User: The target is NADH dehydrogenase [ubiquinone] 1 alpha subcomplex assembly factor 3.

Target sequence: MQKEQHSEAVIYSYSPQGFNIDGNRVIGPCAVIPPAILQWNVGSFTDITIESLALFYMLEPRIEMLVLGTGGRVERIDAEAIAFLRKKGIAVEVQDTANACATFNFLSSERRIVAAGLIPPPISTALE

Starting nanobody, numbered sequentially: EVQLVESGGGVVQPGGSLRLSCAASGFTISSYAMAWYRQAAGIERELIASILPGRWKLYVDSVKGRFTISRDNSENTMYLQMNSLRAEDTGLYYCARFKLGSLRPDYWGQGTLVTVSS

Expert: All structures and binding outcomes here are model predictions, so experiments might show something different.

User: Evaluate R55I+W56L against the start, our first reference: better binder, worse binder, or equivalent?

Expert: A far worse binder, by prediction. In CDR2, binder W56 nestles among target I33, L59, E60, P61, I63 and I113 and hydrogen-bonds to the P34 backbone, while binder R55 only grazes target E60. The variant has no reliable pose. Leucine lacks tryptophan's broad ring and side-chain donor, a likely cause, though neither substitution is tested alone.

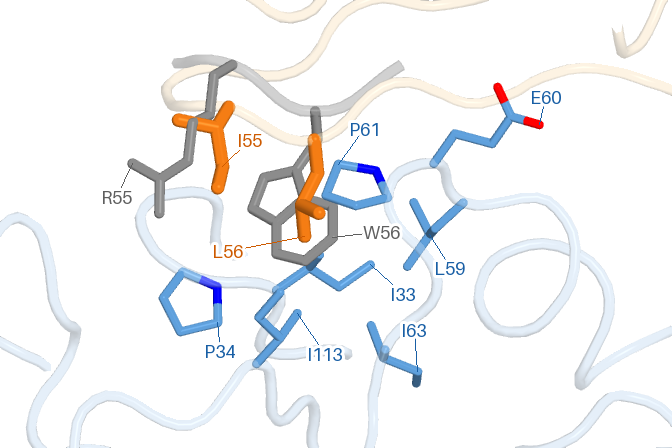
R55I+W56L near target I33, P34 and P61, with old side chains gray, new ones orange and target residues blue. Only one of the repeated predictions is pictured each time, with dashes for its possible hydrogen bonds; the text counts only contacts that most of the models share.

User: Tell me if L58K+G101D compromises binding.

Expert: Yes, predicted binding is severely compromised. Binder L58 in CDR2 rests on target L55, M58 and L59, and G101 in CDR3 shares a backbone hydrogen bond with target Q39. The variant cannot be placed confidently. Either new charge may be unwelcome beside nonpolar surface.

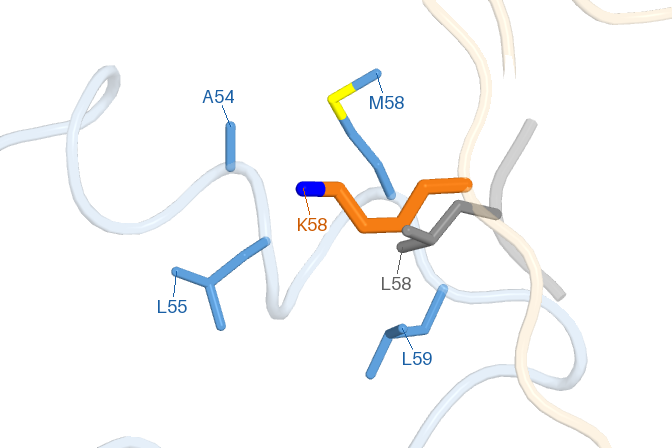
L58K beside target L55, M58 and L59.

User: Does G101I strengthen how the binder holds onto the target?

Expert: No, predicted binding gets much weaker, and no dependable pose emerges. Isoleucine branches right beside the backbone, which might disturb the hydrogen bond to target Q39.

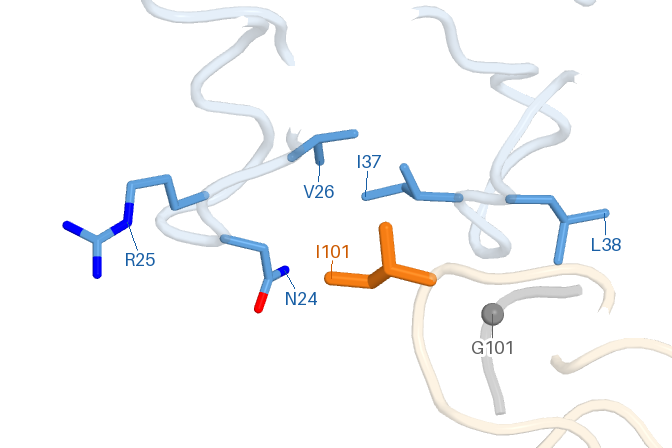
G101I near target N24, I37 and L38.

User: Would the P53I+L58V variant outcompete the reference for the target?

Expert: Plausibly not; they look evenly matched in the predictions. In CDR2, binder P53 brushes target P35, and isoleucine brushes A36 too. The shorter binder V58 keeps target M58 but loses L55 and L59. Those contacts seem dispensable, unless I53 compensates.

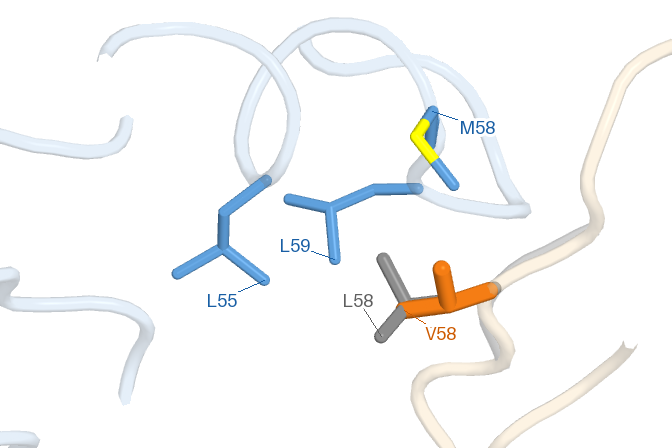
L58V beside target L55, M58 and L59.

User: Is binding to the target diminished in the G101F variant?

Expert: No; predicted binding is greatly enhanced, and this becomes the reference. F101 keeps the backbone bond to target Q39 and adds packing against N24 and I37. Its flat ring probably covers surface that glycine leaves bare and isoleucine fits poorly. Elsewhere, binder L52 and P53 settle against target L38 and A36 respectively, while binder Y59 loses its backbone bond to target M58.

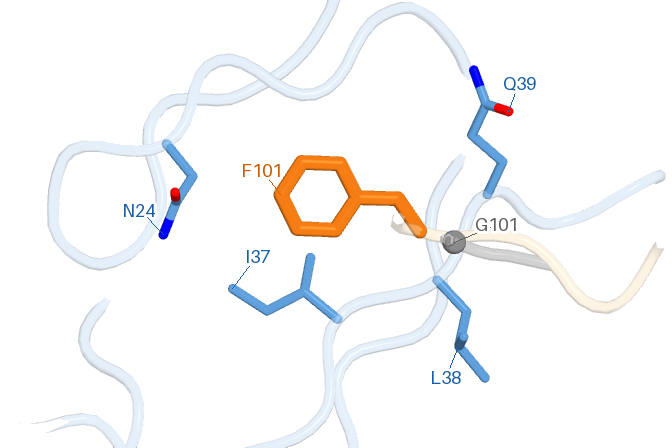
G101F among target N24, I37 and Q39.

User: Evaluate F101L: better binder, worse binder, or equivalent?

Expert: A much worse binder, as modelled. Leucine retains the contact with target I37 and the Q39 backbone bond but misses N24. New contacts from binder L52 to target I33 and binder R55 to target P61 do not compensate. The ring's reach and shape seem to matter beyond hydrophobicity alone.

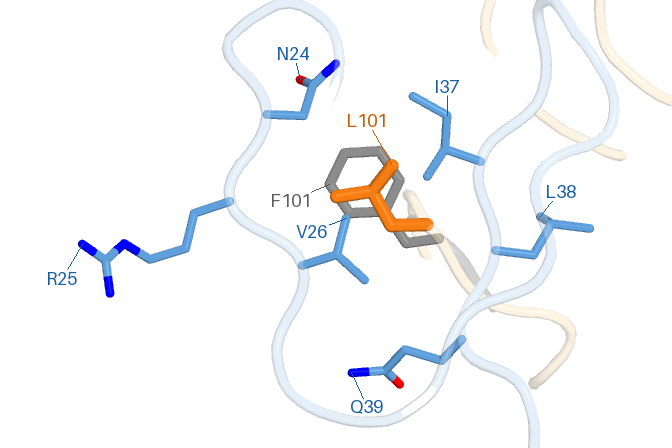
F101L among target N24, I37 and Q39.

User: Tell me if F98L compromises binding.

Expert: Yes, predicted binding suffers badly. Neither residue at this CDR3 position touches the target steadily. Binder L52 and P53 lose their packing on target L38 and A36, although binder Y59 regains its backbone bond. F98 may support the binding loops from within.

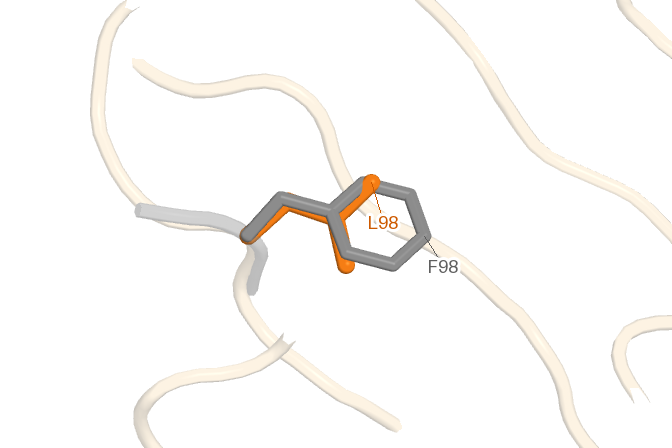
F98L, with no target residue close enough to draw.

User: Does Y59V strengthen the binder's hold?

Expert: No, predicted binding stays roughly where it was. Binder Y59 in CDR2 lies against target E60, whereas valine merely skims target M58. The tyrosine's packing apparently contributes little.

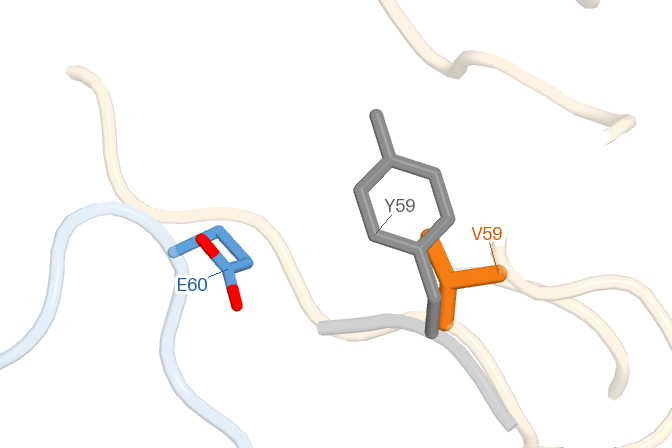
Y59V beside target E60.

User: Would P53L+S102T outcompete the reference?

Expert: No, it is predicted to lose by a wide margin. Binder L53 meets target A36 as proline does. In CDR3, S102 grazes target L38, and threonine grazes Q39 as well. Binder L52 loses its contact with target L38, but these small shifts do not clearly explain the drop.

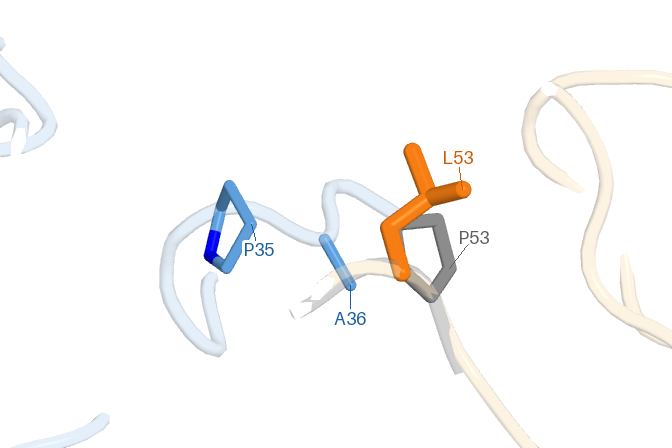
P53L beside target P35 and A36.

User: Is binding diminished in the P53Q+S102T variant?

Expert: No; it is predicted to be enhanced, and both substitutions join G101F in the reference. Binder Q53 packs against target P35 as well as A36, T102 lightly touches target L38 and Q39, and binder L58 loses target L55. Only position 53 differs from the previous trial, so glutamine outperforms leucine, perhaps because its amide suits a partly exposed site. Threonine's own share is unresolved.

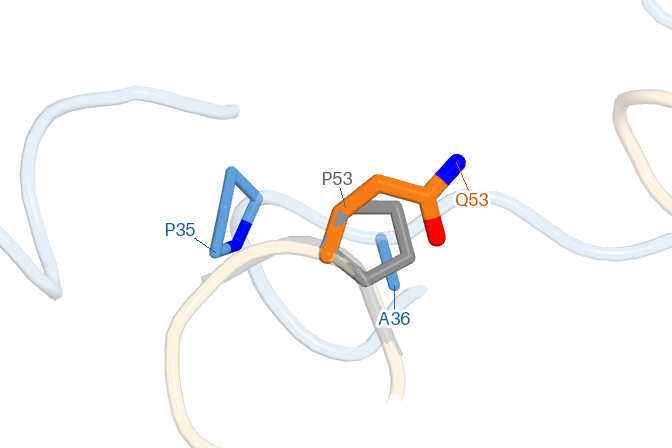
P53Q beside target P35 and A36.

User: Evaluate F98L+T102S: better, worse, or equivalent?

Expert: Far worse, by prediction. Binder position 98 still makes no steady target contact, and serine gives up only a faint touch on target Q39. Since F98L alone is damaging in the earlier trial, it is the likelier cause.

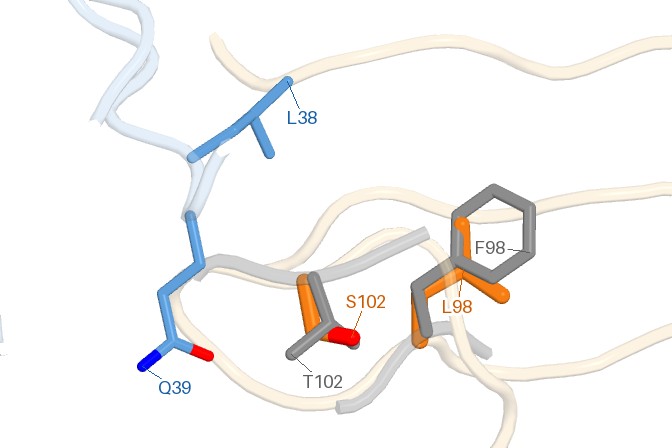
F98L+T102S with target L38 and Q39.

User: Tell me if T102W compromises binding.

Expert: Yes, modelled binding is compromised. Tryptophan presses against target Q39, where threonine only brushes L38 and Q39. The contacts do not explain the loss, though the bulk may strain CDR3.

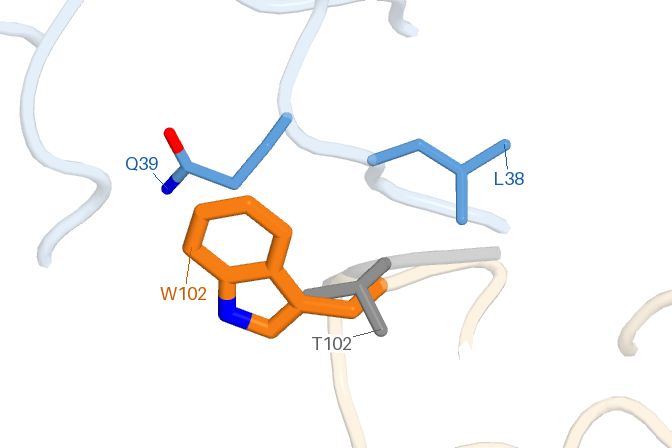
T102W beside target L38 and Q39.

User: Does L52F strengthen the binder's hold?

Expert: No, predicted binding gets far weaker. Binder L52 in CDR2 sits on target A36, while phenylalanine reaches target L38, L55 and L59 instead. Binder L58 also trades target L59 for L55. The ring may crowd its neighbors, so touching more residues need not mean fitting better.

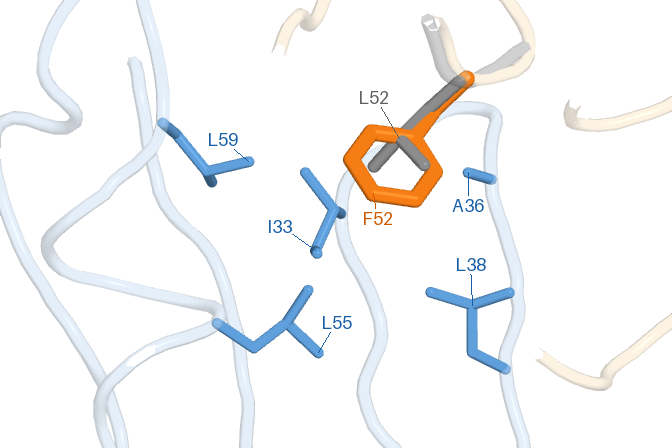
L52F among target A36, L38, L55 and L59.

User: Would R55K outcompete the reference?

Expert: Plausibly not; the predictions put them about level. Both side chains are long and positively charged, and both only skim target E60 and P61, consistent with a conservative change at the rim.

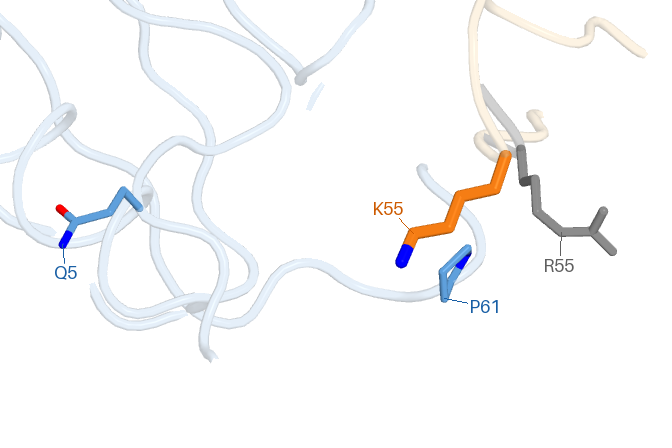
R55K near target Q5 and P61.

User: Is binding diminished in the Q53L+R55I variant?

Expert: Yes, predicted binding is sharply diminished. Binder L53 keeps target P35 and A36, and I55 now leans on target P61. Binder L58 gains target L55, while binder L52 loses A36. Lost polarity may be costly, but each substitution appears only in pairs, so neither can be blamed alone.

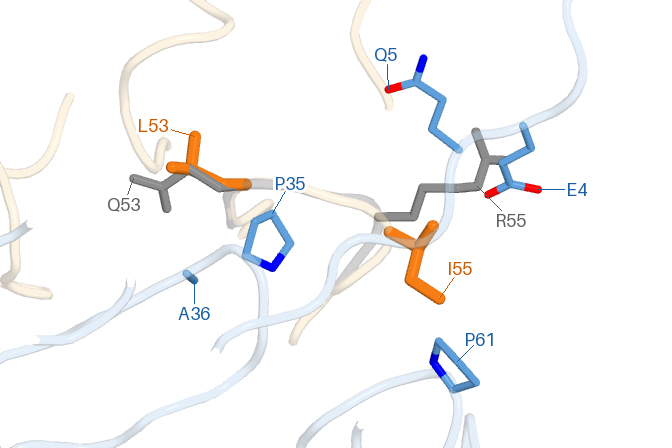
Q53L+R55I near target P35, A36 and P61.

User: Evaluate F101L on the current reference: better, worse, or equivalent?

Expert: Again a far worse predicted binder. Leucine holds target I37 and the Q39 backbone bond but loses N24. Binder Q53 also slips off target P35, while binder L58 gains target L55. The repeated loss of N24 supports a role for the ring's reach.

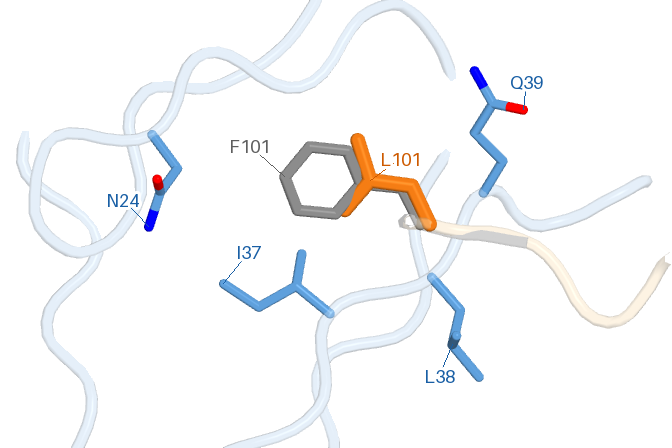
F101L beside target N24, I37 and Q39.

User: Which design ranks best overall?

Expert: P53Q+G101F+S102T, which has a confidently modelled interface and is predicted to bind far better than the start.

Its sequence: EVQLVESGGGVVQPGGSLRLSCAASGFTISSYAMAWYRQAAGIERELIASILQGRWKLYVDSVKGRFTISRDNSENTMYLQMNSLRAEDTGLYYCARFKLFTLRPDYWGQGTLVTVSS

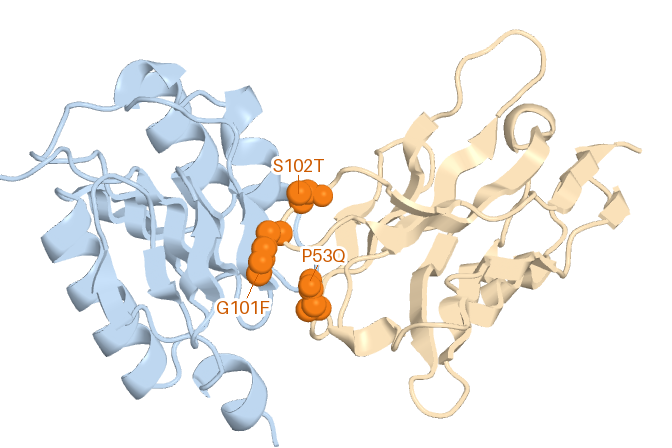
The final complex, with the target pale blue, the binder pale orange and the side chains of P53Q+G101F+S102T as orange spheres.

User: What does this target want from a binder?

Expert: The predictions favor two aromatic anchors. Binder F101, the better supported, covers target N24 and I37 while its backbone bonds to Q39. Binder W56 occupies the largely nonpolar patch around target I33, L59 and I63 and bonds to the P34 backbone. Around them, binder K57 pairs backbones with target E60, and binder L52, L58 and L103 supply aliphatic packing.

They also favor binder Q53 together with T102, and keeping F98 despite its lack of steady target contact. K55, V59 and the I53/V58 pair appear tolerated. They argue against glycine, leucine or isoleucine at 101, phenylalanine at 52 and tryptophan at 102. On evidence from paired substitutions only, they also disfavor leucine at 53 or 56, isoleucine at 55, and lysine at 58 with aspartate at 101.